Student: The target is the formylmethanofuran dehydrogenase subunit E domain-containing protein from a Thermoproteota archaeon.

Its sequence is: MRERLSLEEAGRFHGHLGPYLTLGYLAGDFAVNFLKPETELDLRATVRVPLRRPYTCFVDGVQCSSRCTMGKLNIEVLEGDGIEVEFRNTKTGKAARLRVRDAVLSAIQRTPDMRSAVEWILARDLEEIFEALVDIQ

The starting minibinder is: MSASSRSEERLERRIERVLELVDEYEDPLREFREKLEELLEEYNEATDEETRADLMIKIRSYMFAELVSYEELQQLLNQ

A model of the two together, with the target as the first chain:
Amino acid sequence: MRERLSLEEAGRFHGHLGPYLTLGYLAGDFAVNFLKPETELDLRATVRVPLRRPYTCFVDGVQCSSRCTMGKLNIEVLEGDGIEVEFRNTKTGKAARLRVRDAVLSAIQRTPDMRSAVEWILARDLEEIFEALVDIQ
Amino acid sequence: MSASSRSEERLERRIERVLELVDEYEDPLREFREKLEELLEEYNEATDEETRADLMIKIRSYMFAELVSYEELQQLLNQ
Repeated sequence: MRERLSLEEAGRFHGHLGPYLTLGYLAGDFAVNFLKPETELDLRATVRVPLRRPYTCFVDGVQCSSRCTMGKLNIEVLEGDGIEVEFRNTKTGKAARLRVRDAVLSAIQRTPDMRSAVEWILARDLEEIFEALVDIQ
Repeated sequence: MSASSRSEERLERRIERVLELVDEYEDPLREFREKLEELLEEYNEATDEETRADLMIKIRSYMFAELVSYEELQQLLNQ
């Protein structure tokens, strides 16, 4: 599988580098490293977000890092009241679900500008940002 | 079968499951650690800001993936 886009490259694709794009980028990067798909066809994402901007920018971030894309039909986007994503390796069946912690969403909403919000996110360890739930037998 | 025999069979199944889980996670966890060591070395050698920022994202991503893998194993071992 080819090298992923950098976050800066994801920002160029998206048109700007914002906090929700960054959250999605981090989620997809985790998913690739945890679920270890062999190819860009072996991962599937199901995203749940409020279906309005700026929350839907999360989807673009997920696409850029995970390579789950509308063009490959290995991403779907559903209405949600928070921000969550489930990833599944379609060859191994292993899955992981991430939810953005409410405290993180609140902190972003209180931050006056986009650059400061992104910097704040990137200063956090990922376990401070996401609650991770994996399937247990 | 007696209660003692059923208890012994449950223990045997639990032991087999533990050994399978340890075997399953051994290589992936070692690979995470090796990758993290490699990325840290690259980060310490890199001098341009954009490269260092990208490496830090990779490092944090692998740290989280390793953490979740340990938590998954711990939960399965505690079943």

Nothing here is measured; all structures and outcomes are computed predictions.

What is E50M/I57V in the binder likely to do to binding?

Tutor: Likely diminish it greatly. Both positions lie in the binder's second helix, where E50 sits near the like-charged target E8 and I57 rests against target L7 and L122. The candidate cannot be placed reliably on the target. Shortening I57 may loosen a hydrophobic contact, though E50M could also be responsible. The starting design remains the reference, the best so far, on which each candidate is built.

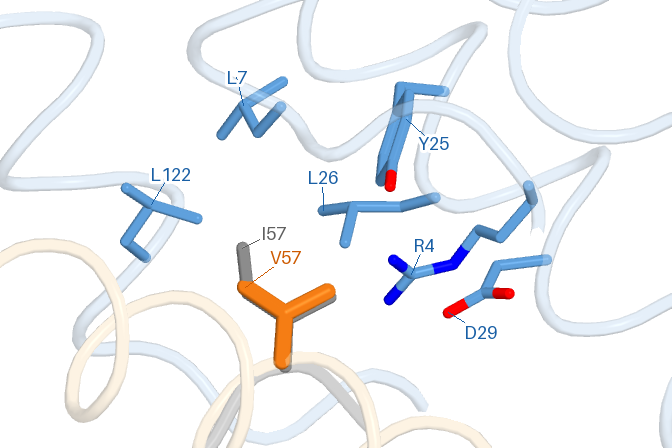
I57V beside target L7, Y25, L26 and L122, with the old side chain gray, the new one orange and target residues blue. The close-ups each come from a single predicted structure, whose polar contacts are dashed; the text follows the consensus of the predictions, so the two can differ.

Student: Can the Y62F/L67K candidate out-bind the reference?

Tutor: No, it is predicted to fall short. In the second helix, F62 still touches target N33 but lacks the hydroxyl for tyrosine's hydrogen bond. K67 keeps leucine's contact with target E127 and adds a salt bridge to it. Meanwhile E31, in the binder's first helix, loses its bridge to target K36. The new charge pair apparently does not cover the costs.

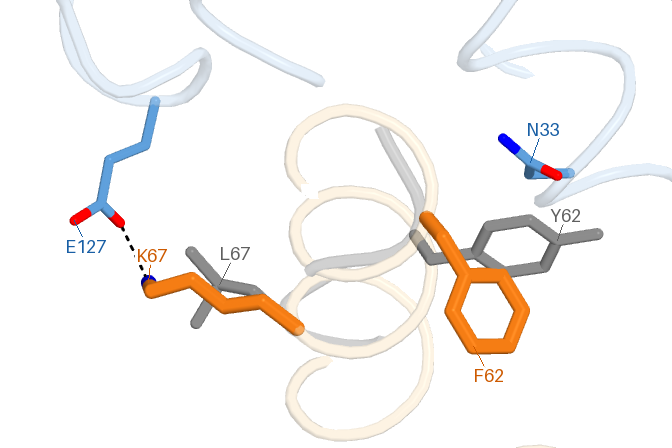
Y62F and L67K with target N33 and E127.

Student: Does A65V/L76H bind less or more avidly than the reference?

Tutor: About equally, by prediction, so neither substitution is kept. V65 meets target F30, N33 and F34 just as alanine does, and near the end of the second helix H76 retains leucine's contact with target I136. Neither finds a new partner.

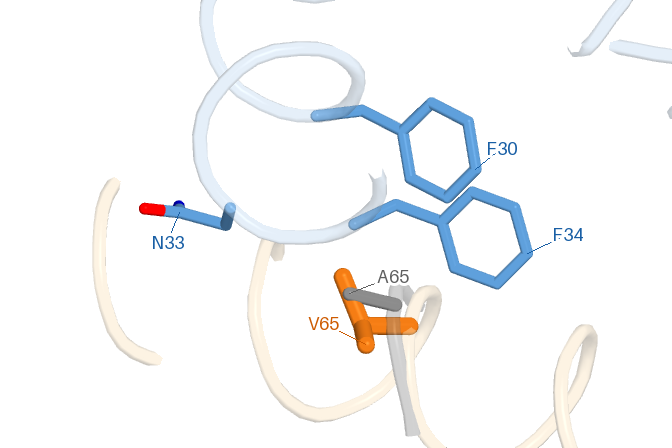
A65V with target F30, N33 and F34.

Student: Does Y62G/E72D favour binding or disfavour it?

Tutor: It strongly disfavours it in the model. G62 gives up the hydrogen bond and nearly all contact with target N33, and glycine tends to destabilise helices. Further along that helix, E72 pairs with target K94 and touches V134, whereas the shorter D72 meets only target I136. Binder E31 also loses its salt bridge. The two substitutions' effects cannot be separated.

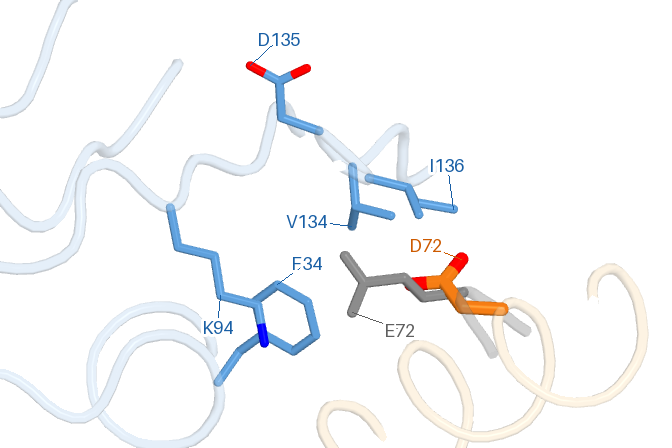
E72D with target K94, V134 and I136.

Student: Does V68R/Q79R compromise recognition of the target?

Tutor: Yes, predicted recognition suffers badly. V68, in the second helix, nestles against target F30 and F34. Arginine keeps those neighbours and hydrogen-bonds to the backbone of target A132, but putting a charge in this hydrophobic patch is probably costly. At the binder's tail, Q79 only grazes target I136, and R79 has no lasting contact.

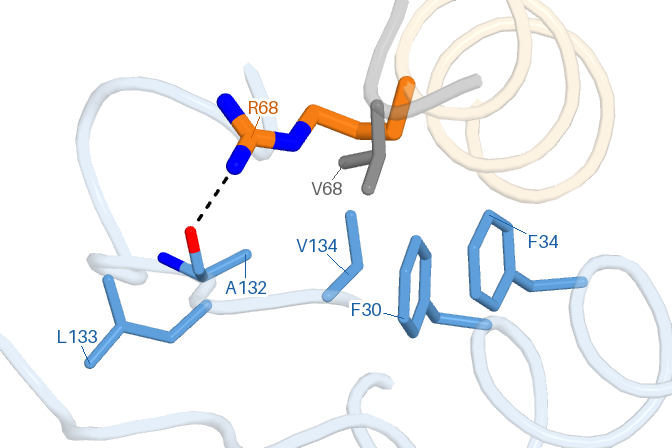
V68R with target F30, F34 and A132.

Student: Relative to the reference, is Y62L/E72L a tighter or a looser binder?

Tutor: Neither; expected affinity is about the same, and the reference stays. L62 touches target N33 without tyrosine's hydrogen bond, while L72 trades the salt bridge with target K94 for contact with I136 as well as V134. Both polar links therefore seem replaceable, perhaps because nonpolar packing compensates.

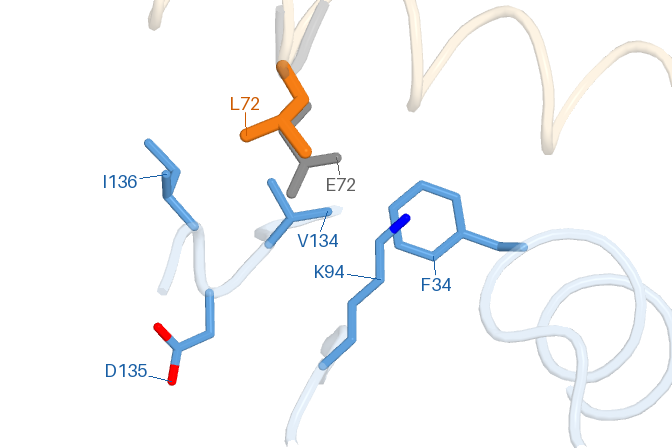
E72L with target K94, V134 and I136.

Student: What is A65L/S69L likely to do to binding?

Tutor: Likely weaken it a great deal. L65 meets the same target residues as alanine, and L69, one helical turn on, only skims the surface, as serine does. Further away, binder I57 loses target L122, and binder K58 loses its salt bridge to target E3. The added bulk may shift the helix out of its seat.

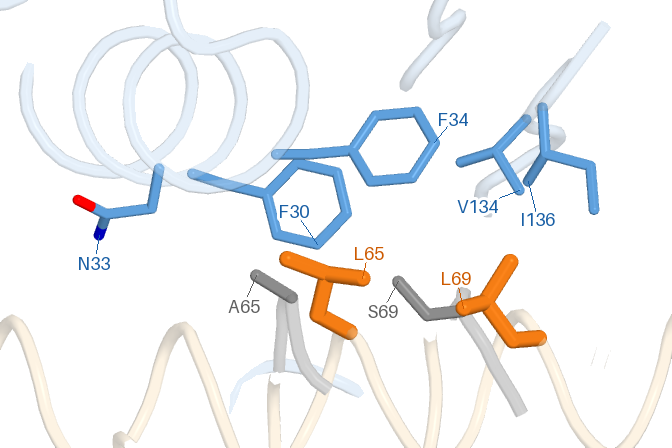
A65L and S69L with target F30, N33, F34, V134 and I136.

Student: Can A65M/L76R out-bind the reference?

Tutor: No, its computed binding falls far short. M65 still lies against target F30, N33 and F34, and R76 against target I136. However, binder S61 no longer packs against target D29, and binder E72 loses its salt bridge. Methionine may be too large here, though the new charge beside a hydrophobic residue could also hurt.

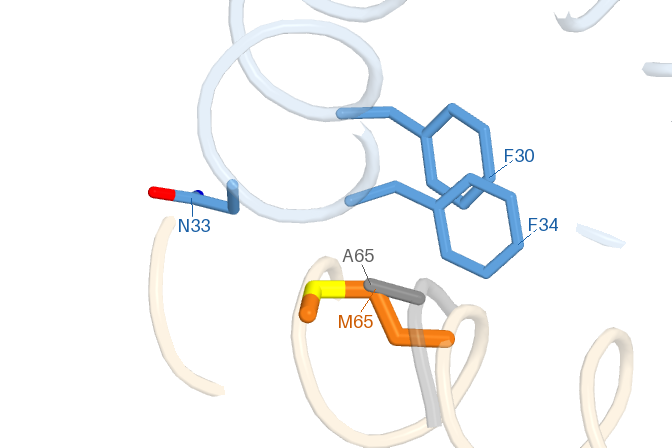
A65M with target F30, N33 and F34.

Student: Does F32Y/S61P bind less or more avidly?

Tutor: Much less avidly, the prediction says, and no dependable bound arrangement emerges. In the reference, F32 in the first helix leans on target K36, and S61 in the second hydrogen-bonds to target D29, N33 and the backbone of F30. Proline removes the hydroxyl and tends to kink a helix, making it the likelier cause, although F32Y is not tested alone.

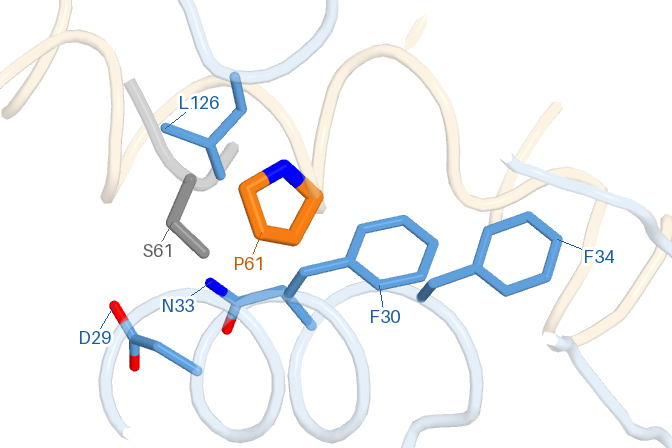
S61P laid onto the reference's pose, with target D29, F30 and N33.

Student: Does E31D/Q75E favour binding or disfavour it?

Tutor: It is predicted to disfavour it heavily. D31 keeps the negative charge but loses the bridge to target K36, plausibly because it is one carbon shorter; binder E66 pairs with that lysine instead. Late in the second helix, E75 drops glutamine's contact with target I136, and neighbouring binder L76 lets go too.

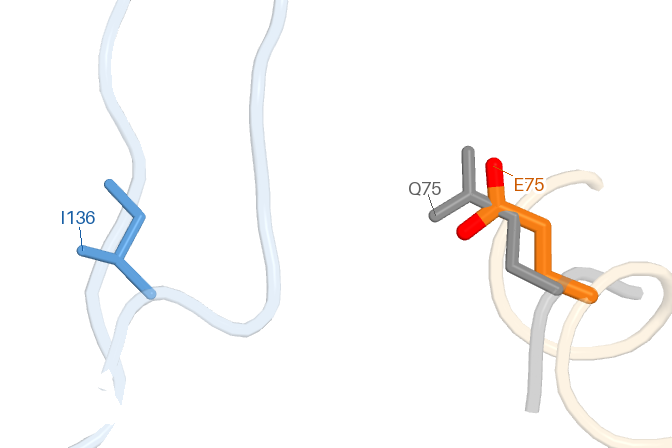
Q75E with target I136.

Student: Does R17I/A65V compromise recognition?

Tutor: Yes, modelled recognition declines. Position 17, in the first helix, has no stable target contact with either side chain. V65 keeps alanine's partners, and binder S61 loses its packing against target D29, but both also hold for A65V/L76H, which ties. The contacts do not explain the difference.

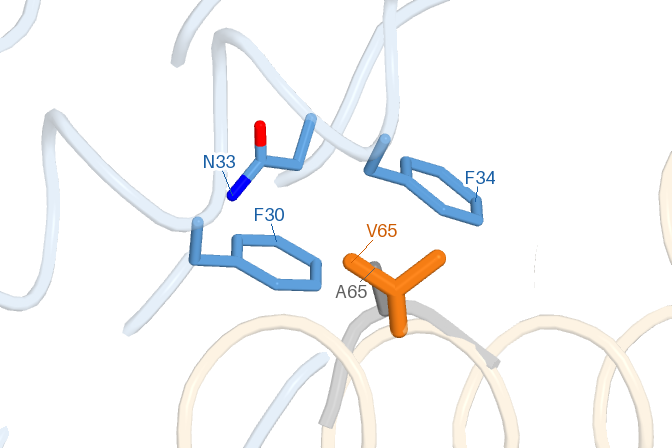
A65V beside target F30, N33 and F34.

Student: Is F32L/R60L a tighter or a looser binder than the reference?

Tutor: Far looser by prediction, with too uncertain a placement to read new contacts. R60, in the second helix, normally hydrogen-bonds to the backbone of target L122 and lies along L122 and L126. A leucine side chain cannot make that bond. This may explain the decline, but so might replacing the F32 ring beside target K36.

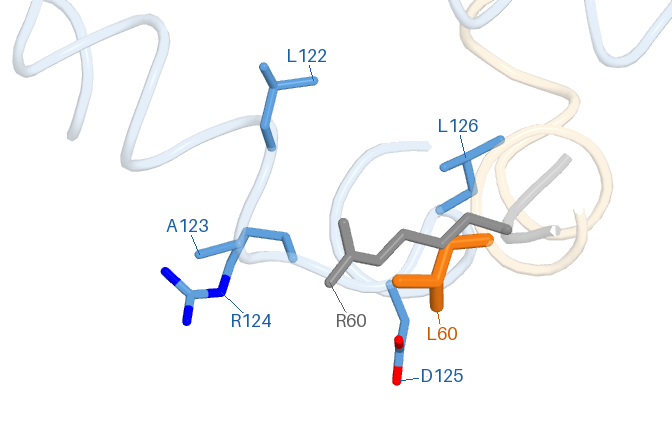
R60L laid onto the reference's pose, with target L122, D125 and L126.

Student: What is E31Q/E72F likely to do to binding?

Tutor: Likely diminish it. Uncharged Q31 loses the salt bridge to target K36. F72 leaves target K94 and covers V134 and I136, while binder L76 loses its hold on I136. Since leucine at 72 makes similar contacts in a candidate that ties, the missing charge at 31 or the ring's bulk are plausible causes.

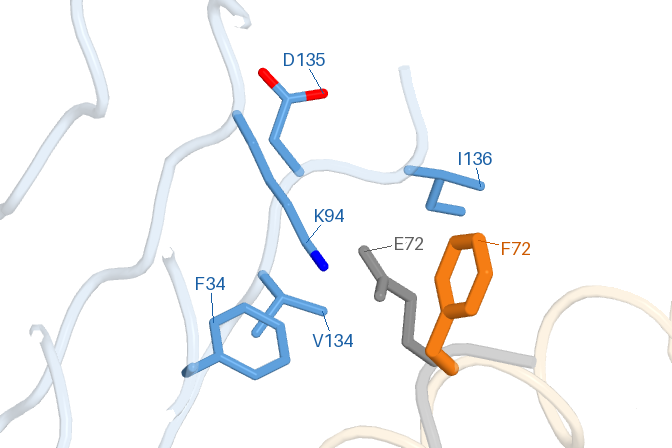
E72F with target K94, V134 and I136.

Student: Can S69P/E72K out-bind the reference?

Tutor: No, it is expected to bind far more weakly. P69 touches target F34 more fully than serine, but proline probably distorts the helix. K72 reverses the charge that paired with target K94 and contacts I136 instead. Binder E31, L67 and Q75 all lose contacts, suggesting a widespread disturbance.

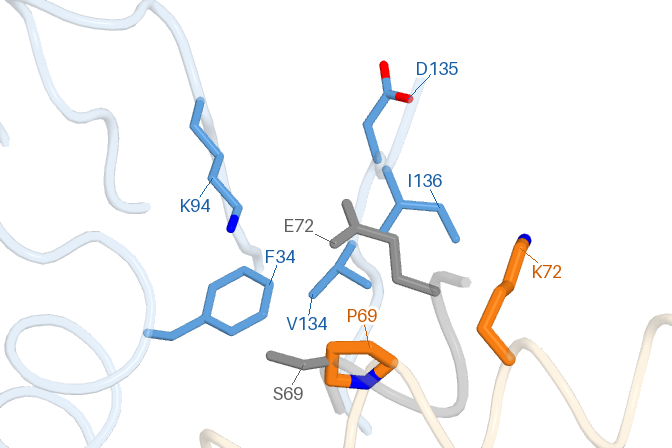
S69P and E72K with target F34, K94 and I136.

Student: Does K58R/E72T bind less or more avidly?

Tutor: More avidly in the model, so it becomes the reference. In the second helix, R58 stays against the like-charged target R4 and loses lysine's bridge to target E3. T72 gives up target K94 and touches both V134 and I136. Elsewhere, binder F32, I57 and R60 gain contacts with target F34, L26 and A123 respectively, while a few others lapse. Better overall packing may outweigh the lost charge pairs, but neither substitution can be credited alone.

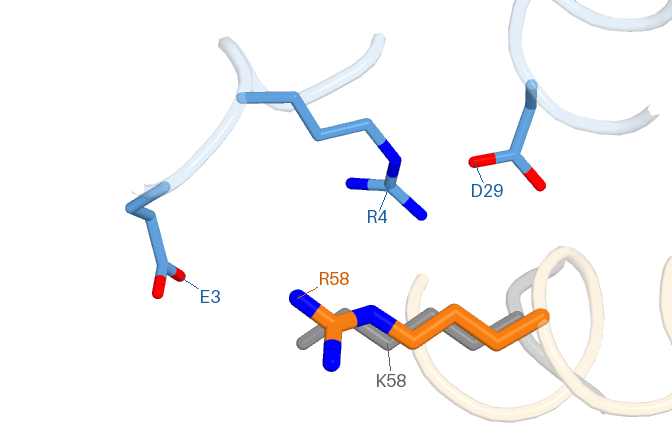
K58R with target E3, R4 and D29.

Student: Added to that reference, does P28M/S69A favour binding or disfavour it?

Tutor: It favours predicted binding, and both substitutions are kept. In the first helix, P28 hardly reaches target K36, whereas M28 settles against target F34. A69, like serine, only brushes that ring. Binder F32 loses target K36, and binder I57 loses target Y25 and L26. The gain may come from methionine's hydrophobic contact, or from both new residues suiting a helix better.

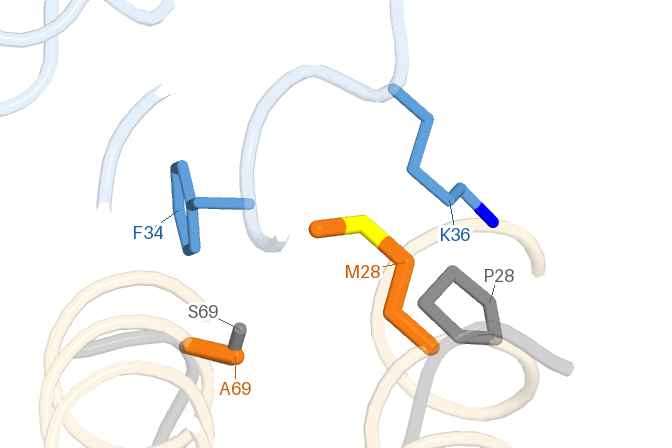
P28M and S69A with target F34 and K36.

Student: Which design is best overall?

Tutor: The one carrying P28M/K58R/S69A/E72T, which is predicted to bind far better than the start, with a confidently modelled interface.

Its sequence is: MSASSRSEERLERRIERVLELVDEYEDMLREFREKLEELLEEYNEATDEETRADLMIRIRSYMFAELVAYETLQQLLNQ

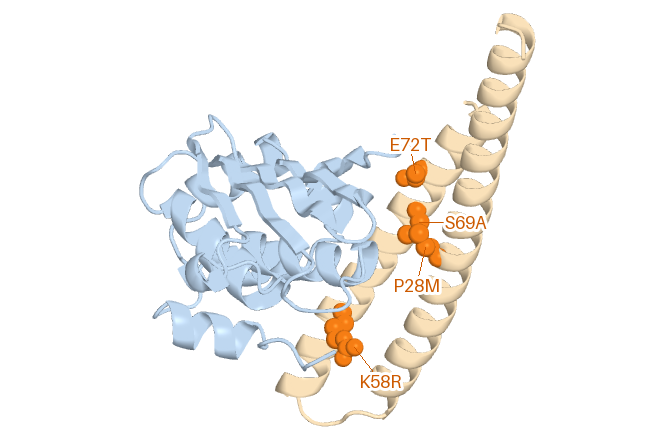
The final complex, with the target pale blue, the binder pale orange and side chains that differ from the start as orange spheres.

Student: What does this target want from a binder?

Tutor: The predictions favour hydrophobic cover for target F30 and F34, supplied by binder F64, A65 and V68 in the second helix and M28 and F32 in the first. On either side, binder I57 meets target L7 and L122, and binder T72 and L76 meet target I136. Position 72 needs no charge, and 62 appears to accept leucine as well as tyrosine.

They also favour keeping certain polar side chains: S61 for hydrogen bonds to target D29 and N33, R60 for target D125 and the L122 backbone, and E31 for target K36. In the final design, binder E24 pairs with target K94.

Because substitutions come in pairs, lessons about single positions are inferences. Still, the predictions favour small residues at binder 65 and 69, and argue against a charge at 68, shortening 31 or 57, and proline or glycine within the second helix.